Antibody variants against a bacterial DUF3788 protein

The target was a DUF3788 domain-containing protein from bacteria. Its site combined a loop bearing aromatic residues, one face of a helix, and nearby strands and loops. All structures and binding effects described here were computed, and none was measured.

Target sequence: MIDIQNKNSSPSLDEIVEYIRNPVFLEFCEDVKIKFNAKEQLDFSSCSWEYGWNVKFKKSGKNLCTIYPREEYFTVLIVVGKKQKEAVEDILSDCSDRIKDVYHQTKEGNGQKWLMIDLEDKDKTYEDVLRLINIRKN

Starting antibody Fv, heavy and light variable domains: VH: QVQLVQSGAEVKKPGASVKVSCKAFGYTFSVFYMHWVRQAPGQGLEWVGWIHPQSSSTRYAQKFQGRVTMTRDTSISTAYMELSRLRSDDTAVYYCARMLQFAGTLYFDYWGQGTMVTVSS VL: DIQMTQSPSSVSASVGDRVTIACQASQSWDGDVNWYQQRPGKAPQLLIYKASNLESGVPSRFSGSGSGTDFTLTINSLQPEDFATYYCQQFLLKYVTFGGGTKLEIK

Backbone model:
């Protein structure tokens, strides 16, 4: 098992898949790459709480999402800035209760909300995260 | 209105265990880490550990490893801290505290009222 | 193994005074030091997050500064309600550490 907190040992995506031990993660990565023509990038975070290796998906220099590996699930970070706020709020009533709760309970800082969404299953929340990434892309 | 309501004061003998509860109101319990922090009379704040209610994962300060267990019941939005093999220097007020996370920033935004645990022979 | 050293442990001051409280972290982690106020018999309350940002509703007489390992909380023109105990706090590597506290007493 890889040590995701060792900055001197960059993991592969396959090693992250093995670390998480949930097939939904690989499906999610493939969906993001295919649906948004995004490029994956392994990144090491020096952030105190999220210290360690994570997976970023980028399109045209823009970070669409950041994925923090967990055991048997993963956390997706999506930044909703001023440009995305109206579009996100327009779809929010049709999103899962989980997405609504995260959005409304996430504090806004400098005009941005940093949405942290835990995914374990390929369910409504999973599909709504892809919708949020699409808004982020545009 | 966000509120954390803790169980009442406890008096225990050395060697016993105590289980303190913290019921959350006014927010989605599973979304936020819940921390436990204690304060002995006249002393500073001491972090005990956290639980992530969604996953039930935990982390404890090294001092408490092997003596503390943190659990939760998401159906009633309640976190628990159990401390075993109590000794007199475990006498303290025990607080639960919600960790807010936004834009890479973390802090404790809501605290329970505290639960006094007294350990005496 | 993260330690937070807070000084002074107590300070005696008058209404209107300026007070500075110091906090030193054993390990640097940019911007993660928070400051809390605790009144007697009450739970702590957030004043400053990420070294220098005032929480909503906190009076502007409170300010925070610092980086690396050295951080300060400053209270300008003390008011009667400011006599309390103050704690610095850090998150690092999924652990939490508090400073030892500074009790601010009326002179």
């Amino acid at each position: 098992m890889i040590d995701i907190q060792n900055k001197n040992s960059s993991p592969s995506l396959d090693e992250i898949v093995e670390y998480i031990r949930n097939p939904v993660f690989l499906e999610f990565c493939e969906d993001v790459k295919i649906k948004f023509n995004a490029k994956e990038q392994l990144d090491f975070s020096s952030c105190s709480w999220e210290y360690g290796w994570n997976v970023k998906f980028k399109k045209s220099g823009k970070n669409l999402c950041t994925i923090y590996p967990r055991e048997e699930y993963f956390t997706v970070l999506i930044v909703v800035g001023k440009k995305q706020k109206e579009a996100v709020e327009d779809i929010l009533s049709d999103c899962s209760d989980r997405i609504k709760d995260v959005y409304h309970q996430t504090k806004e800082g400098n005009g941005q909300k940093w949405l942290m969404i835990d995914l374990e299953d390929k369910d409504k929340t999973y599909e709504d995260v892809l919708r949020l990434i699409n808004i982020r892309k545009n | 209105q966000v509120q954390l309501v803790q169980s009442g004061a406890e008096v225990k003998k050395p060697g016993a265990s105590v289980k303190v509860s913290c019921k959350a109101f006014g927010y989605t319990f599973s979304v936020f880490y819940m921390h436990w922090v204690r304060q002995a009379p006249g002393q500073g704040l001491e972090w005990v550990g956290w639980i992530h209610p969604q996953s039930s994962s935990t982390r404890y300060a090294q001092k408490f490893q092997g003596r503390v267990t943190m659990t939760r019941d998401t159906s009633i939005s309640t976190a628990y801290m159990e401390l075993s093999r109590l000794r007199s220097d475990d006498t303290a007020v025990y607080y639960c505290a919600r960790m807010l996370q936004f834009a890479g920033t973390l802090y404790f935004d809501y605290w329970g009222q505290g639960t006094m645990v007294t350990v005496s022979s | 193994d993260i330690q937070m050293t807070q000084s002074p442990s107590s300070v005696s001051a008058s209404v209107g005074d300026r007070v500075t409280i110091a906090c030193q972290a054993s390990q640097s982690w940019d911007g993660d030091v928070n400051w809390y106020q605790q009144r007697p018999g009450k739970a702590p309350q957030l004043l400053i997050y990420k070294a220098s940002n005032l929480e909503s509703g906190v009076p502007s007489r409170f300010s925070g500064s610092g980086s690396g390992t050295d951080f300060t909380l400053t209270i300008n023109s003390l008011q009667p309600e400011d006599f309390a105990t103050y704690y610095c706090q850090q998150f690092l590597l999924k652990y939490v550490t508090f400073g030892g506290g500074t009790k601010l007493e009326i002179k």

Numbering ran sequentially along each chain, without an antibody numbering scheme. In the starting model, both antibody chains gathered around target Trp49, and the light chain also met target Ser48 and Tyr51. The heavy chain extended to target Asp101, Val102 and Gln105 on the helix, and to target Tyr73, Lys107 and Asp118. Each variant was compared with the parent sequence, meaning the best design up to that point.

1. The first swap was light leucine 92 to serine, in CDR-L3, where the leucine rested against target Ser48. The variant scored far below the parent sequence and was dropped. It could not be placed reliably on the target, so its contacts were unknown. A small polar side chain may have removed packing that supported this part of the interface.

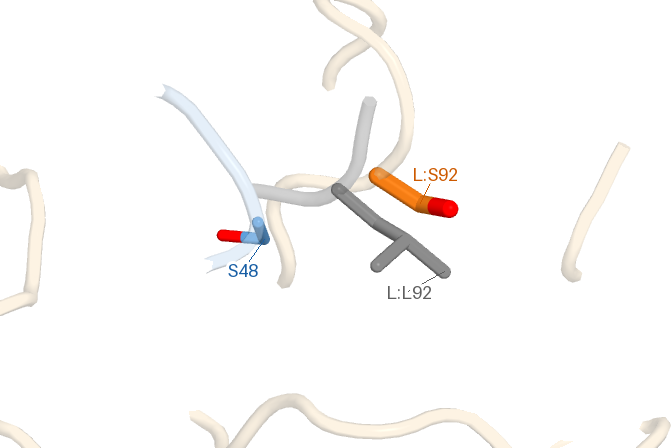
Light leucine 92 to serine, with the old side chain in gray, the new one in orange and target Ser48 in blue. Here and below, any dashes link polar atoms that lie close in one sampled model; the text goes by what most predictions agree on, which may be fewer bonds.

2. Light lysine 94 to methionine changed a CDR-L3 residue that lay against target Trp49, close to the like charge of target Arg70. The calculation disfavored the swap and produced no dependable complex. Any relief of charge repulsion was apparently outweighed, which suggested that the lysine's amino group contributed something an uncharged chain of similar length could not.

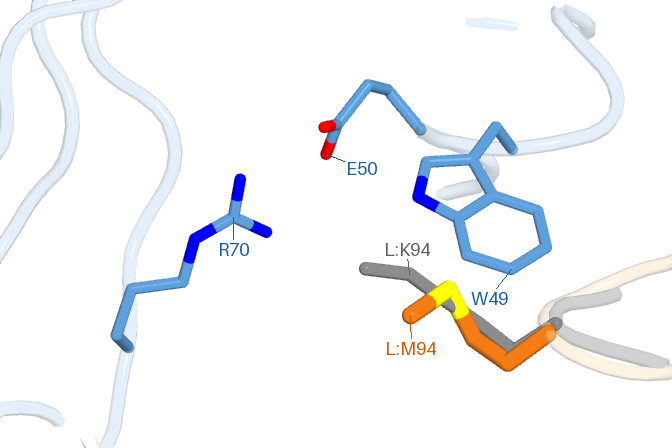
Light lysine 94 to methionine, superimposed on the parent's pose, with target Trp49, Glu50 and Arg70.

3. Heavy threonine 28 to lysine was combined with light lysine 94 to leucine. The threonine, in CDR-H1, hydrogen-bonded to target Asp101 and Gln105, while the light-chain lysine touched target Trp49. The pair was predicted to be severely damaging, and the binding geometry was uncertain. Loss of the threonine hydroxyl, the light-chain amino group or both could have been responsible.

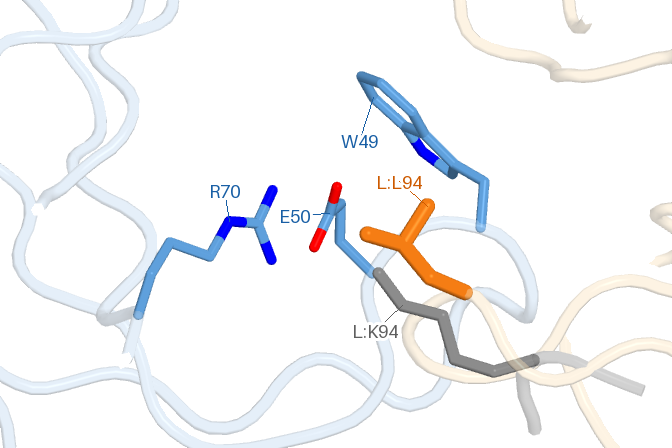
Light lysine 94 to leucine, with target Trp49, Glu50 and Arg70.

4. This variant carried heavy serine 55 to isoleucine and heavy methionine 99 to aspartate. The serine, in CDR-H2, touched target Tyr73, and the methionine, in CDR-H3, lay against target Trp49. By the model, the variant was much less likely to bind. No trustworthy arrangement emerged. Burying a carboxylate beside tryptophan was a plausible cost, as was crowding by isoleucine, but their effects could not be separated.

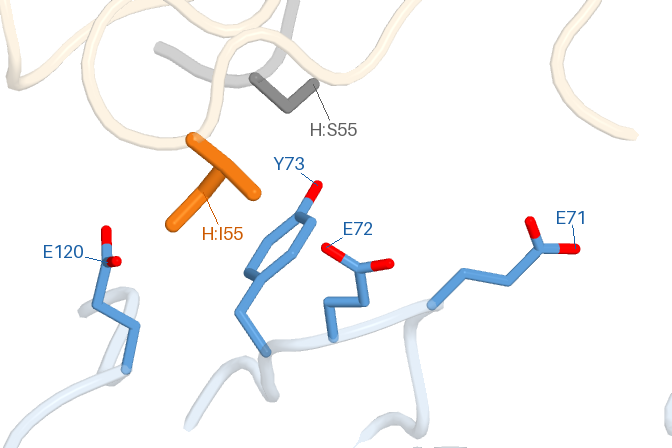
Heavy serine 55 to isoleucine, with target Glu71, Glu72, Tyr73 and Glu120.

5. Heavy phenylalanine 32 to isoleucine came with light leucine 92 to tyrosine. The old residues contacted target Gln105 and Ser48, respectively. Together the swaps were expected to hurt, and the starting design remained the parent sequence. The model did not settle on a clear placement. Either position may have needed its original shape, a flat ring on the heavy chain or a medium-sized aliphatic group on the light.

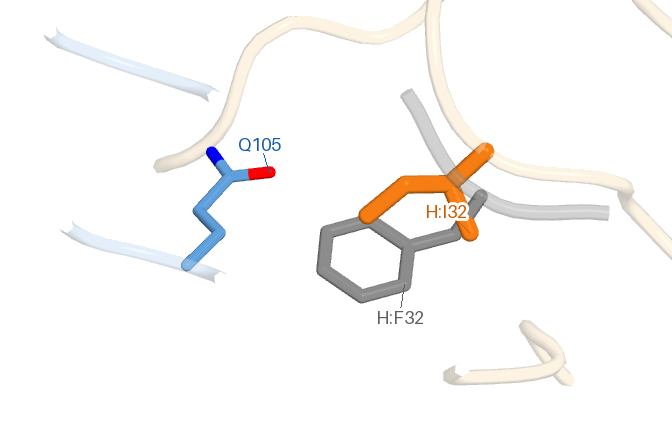
Heavy phenylalanine 32 to isoleucine, beside target Gln105.

6. Heavy glutamine 54 to phenylalanine altered a CDR-H2 residue that only grazed target Arg98 and Asp118. The calculation strongly favored this variant, which became the parent sequence. The new ring sat among target Tyr73, Arg98, Asp118, Leu119 and Glu120, and heavy Ser30 gained a hydrogen bond to target Arg98. The phenylalanine probably filled space that glutamine had left open. Although several of its neighbors were charged, their carbon chains could offer packing surface to a ring.

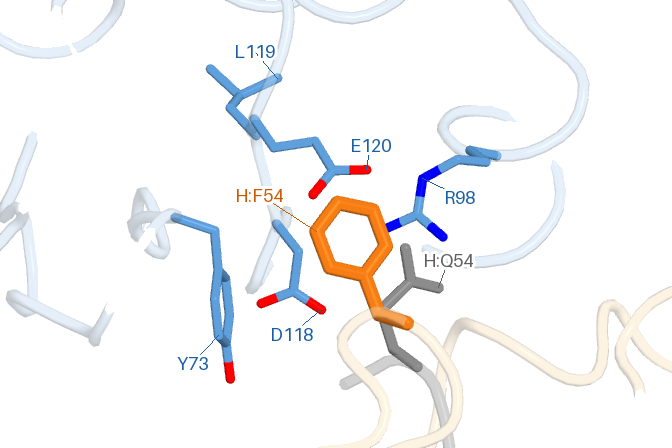
Heavy glutamine 54 to phenylalanine, among target Tyr73, Arg98, Asp118, Leu119 and Glu120.

7. Light tyrosine 95 to serine replaced a CDR-L3 ring in marginal contact with target Trp49. The variant scored below the parent sequence and was set aside. The serine made no consistent target contact, and the antibody shifted. Heavy Trp50 left target Trp49, and hydrogen bonds from heavy Thr28 to target Asp101 and heavy Ser30 to target Arg98 disappeared. New contacts included a salt bridge between heavy Arg59 and target Glu71. The tyrosine may have mattered indirectly, by bracing neighboring binding loops.

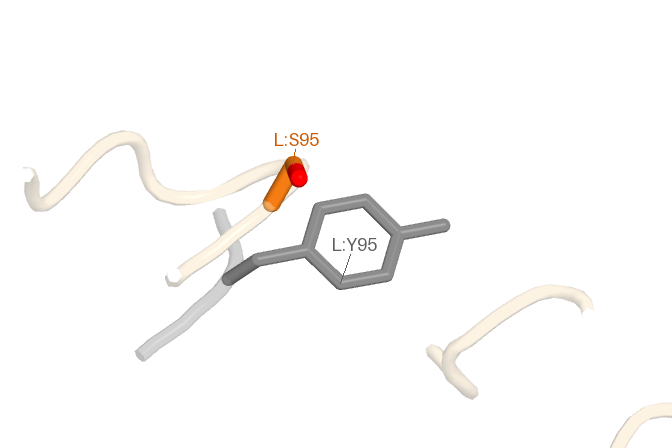
Light tyrosine 95 to serine, with no target residue near enough to be drawn.

8. In CDR-L1, light tryptophan 29 to lysine changed a residue that leaned on target Ser48 and Tyr51. The swap was predicted to be damaging and was not kept. Lysine still reached target Ser48 but no longer met Tyr51. The lost contact was not necessarily the cause, since a flexible, charged side chain may itself have suited this position poorly.

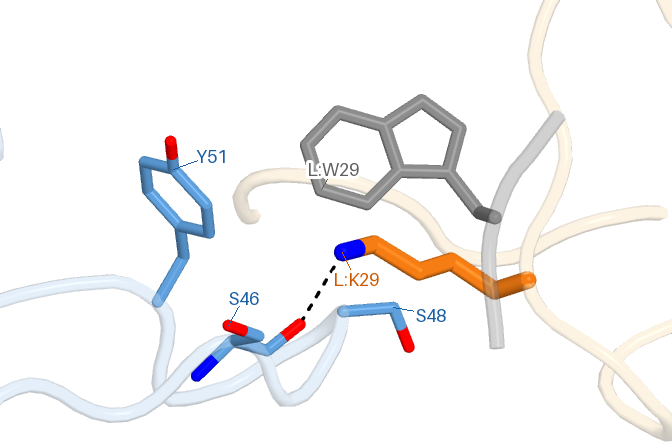
Light tryptophan 29 to lysine, with target Ser46, Ser48 and Tyr51.

9. Light phenylalanine 91 to leucine was made in CDR-L3, where the ring contacted target Trp49 and the backbone hydrogen-bonded to target Ser48. The swap was predicted to be tolerated, with no gain, so the parent sequence stayed. Leucine preserved both interactions. A hydrophobic side chain seemed sufficient here, with or without an aromatic ring.

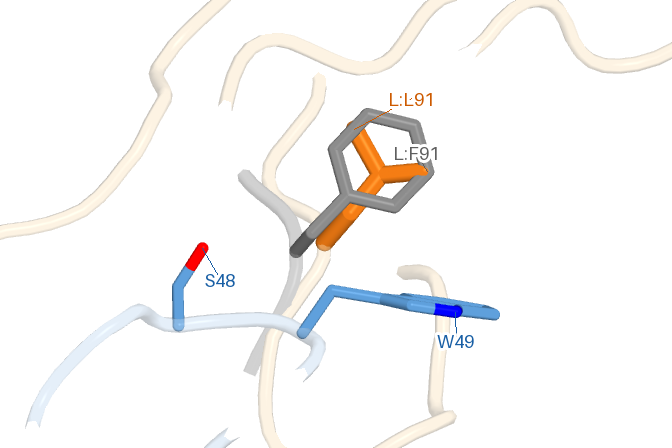
Light phenylalanine 91 to leucine, next to target Ser48 and Trp49.

10. Heavy valine 31 to serine changed a CDR-H1 residue that sat against target Val102. The variant scored about level with the parent sequence and was not adopted. Serine gave up that packing and formed a hydrogen bond to target Arg98. The polar contact probably made up for the lost nonpolar one.

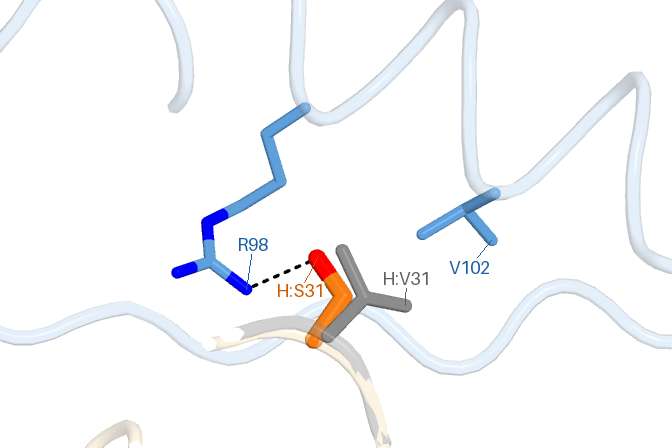
Heavy valine 31 to serine, with target Arg98 and Val102.

11. Heavy tyrosine 107 to tryptophan replaced a CDR-H3 residue that hydrogen-bonded to target Lys107. The calculation showed no clear preference, and tyrosine was retained. Tryptophan lay along the lysine instead. Heavy Gln101 gained contacts with target Trp49 and Glu50, and heavy Gly104 formed a backbone hydrogen bond with target Trp49. Meanwhile, target Ser48 lost its packing with light Trp29 and its hydrogen bonds to the backbones of light Phe91 and Leu93. Gains on the heavy chain appeared to balance losses on the light.

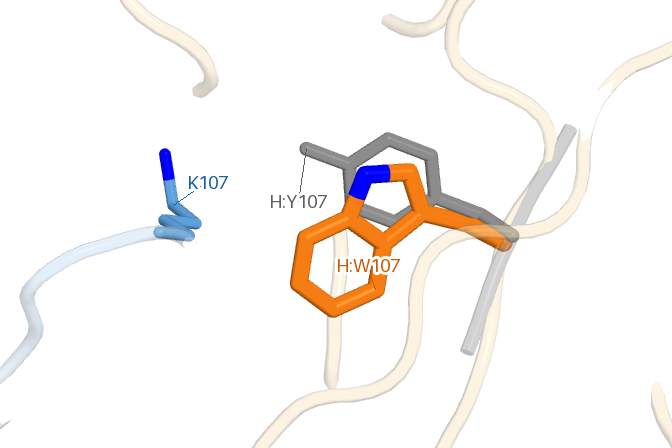
Heavy tyrosine 107 to tryptophan, beside target Lys107.

12. In CDR-H2, heavy histidine 52 to serine replaced a ring that touched target Tyr73 and hydrogen-bonded to target Asp118. This variant was less likely to bind, by the model, and was discarded. Serine hydrogen-bonded to target Tyr73 but did not reach Asp118, and heavy Phe54 lost contact with target Arg98. Added contacts from heavy Thr28 to target Gln105 and heavy His35 to target Trp49 did not compensate. Histidine probably suited the position because it supplied both ring packing and a hydrogen-bond donor for the carboxylate.

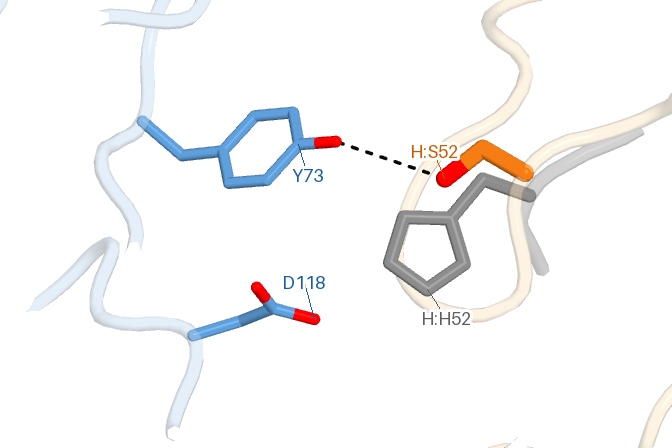
Heavy histidine 52 to serine, with target Tyr73 and Asp118.

13. Heavy serine 30 to threonine was paired with light tryptophan 29 to isoleucine. The serine hydrogen-bonded to target Arg98, and the tryptophan contacted target Ser48 and Tyr51. The variant scored above the parent sequence and replaced it. Threonine kept the hydrogen bond, while isoleucine only brushed target Ser48. Light Asp32 now met target Ser48, heavy His35 met target Trp49, and heavy Gln101 hydrogen-bonded to target Glu50. Heavy Leu100 lost contact with target Lys107, and light Phe91 lost its backbone bond to target Ser48. A smaller hydrophobic residue may have let the loops resettle, or threonine may have steadied CDR-H1, but neither swap was tested alone.

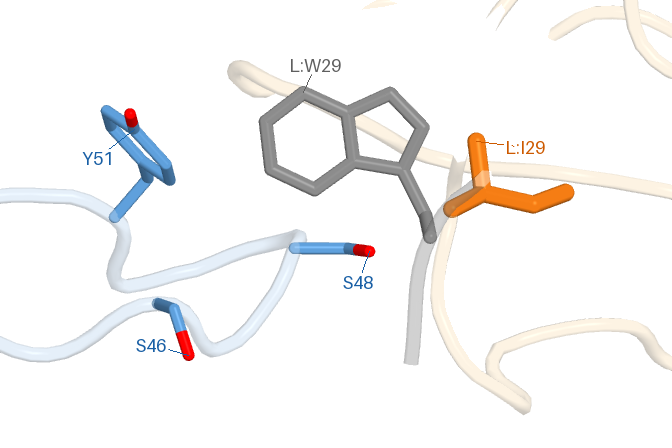
Light tryptophan 29 to isoleucine, with target Ser46, Ser48 and Tyr51.

14. Heavy valine 31 to isoleucine lengthened the side chain resting on target Val102. The swap was predicted to be advantageous and was carried into the parent sequence. Isoleucine covered target Asp101 as well as Val102. Hydrogen bonds formed from heavy Thr28 to target Gln105 and from the heavy Thr30 backbone to target Arg98. Others were lost, between the heavy Thr28 backbone and target Asp101, heavy Arg98 and target Gln105, and heavy Gln101 and target Glu50. The extra carbon likely improved the fit against the helix.

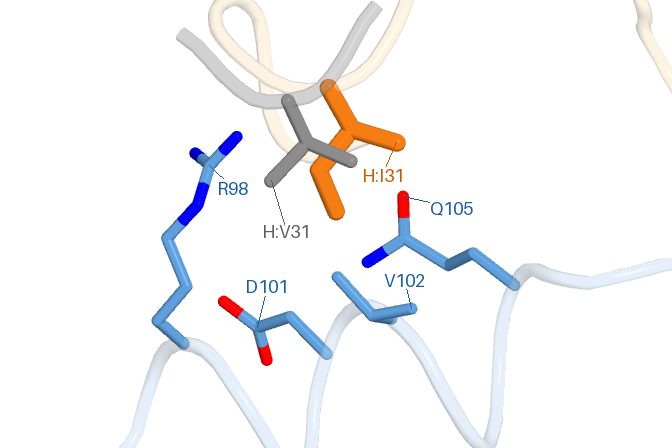
Heavy valine 31 to isoleucine, with target Arg98, Asp101, Val102 and Gln105.

15. Heavy leucine 106 to tyrosine changed a CDR-H3 residue flanking target Trp49. It was expected neither to help nor to hurt, and leucine stayed. Tyrosine held the same contact. Heavy Gln101 gained contacts with target Met116 and the backbone of target Trp114, and heavy Phe102 reached target Glu108, while heavy Ala103 left target Gly109. The contacts did not explain why these additions brought no predicted benefit.

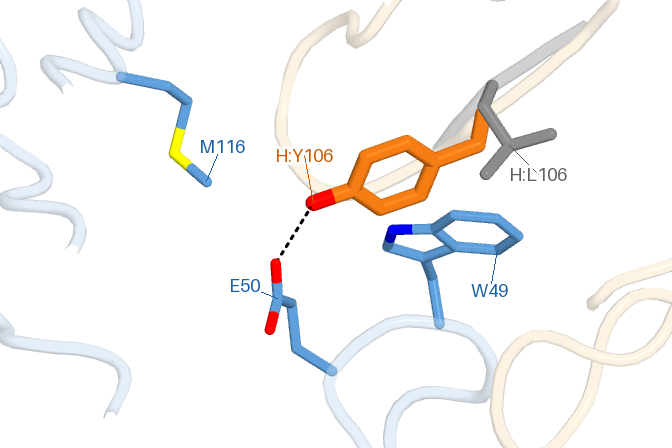
Heavy leucine 106 to tyrosine, with target Trp49, Glu50 and Met116.

The best design overall was variant 14, which scored far above the start and had a confidently modelled interface. It carried heavy serine 30 to threonine, heavy valine 31 to isoleucine, heavy glutamine 54 to phenylalanine and light tryptophan 29 to isoleucine.

Final sequence: VH: QVQLVQSGAEVKKPGASVKVSCKAFGYTFTIFYMHWVRQAPGQGLEWVGWIHPFSSSTRYAQKFQGRVTMTRDTSISTAYMELSRLRSDDTAVYYCARMLQFAGTLYFDYWGQGTMVTVSS VL: DIQMTQSPSSVSASVGDRVTIACQASQSIDGDVNWYQQRPGKAPQLLIYKASNLESGVPSRFSGSGSGTDFTLTINSLQPEDFATYYCQQFLLKYVTFGGGTKLEIK

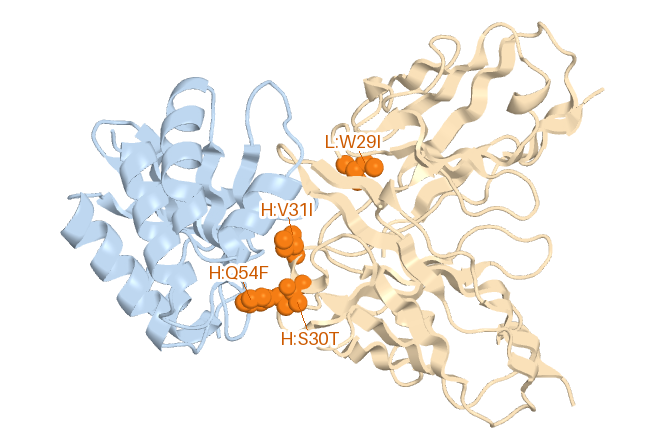
The whole final complex, with the target in pale blue, the binder in pale orange and the side chains that differ from the start as orange spheres.

Against this target, the predictions most clearly favored phenylalanine at heavy 54, filling the patch around target Tyr73, Arg98 and Leu119, with heavy His52 alongside to bond to target Asp118. On the helix they preferred isoleucine at heavy 31 to smaller residues. Heavy Thr28 and Thr30 supplied the neighboring hydrogen bonds, although their separate contributions were not isolated. Target Lys107 was met by light Glu55 and an aromatic residue at heavy 107, where tyrosine and tryptophan scored alike.

Around target Trp49, the favored designs kept a largely hydrophobic enclosure that included heavy Tyr33, Trp50, Met99 and Leu106 and light Phe91, with either leucine or an aromatic residue tolerated at the last two positions. The predictions also favored keeping light Leu92, Tyr95 and Lys94, the last of which formed a salt bridge with target Glu50 in the final model. Light 29 accommodated a hydrophobic residue better than lysine. The swaps to avoid, by the model, were serine at heavy 52, light 92 or light 95, and loss of the charge at light 94. Lysine at heavy 28 and aspartate at heavy 99 were also suspect, though only on the evidence of paired swaps.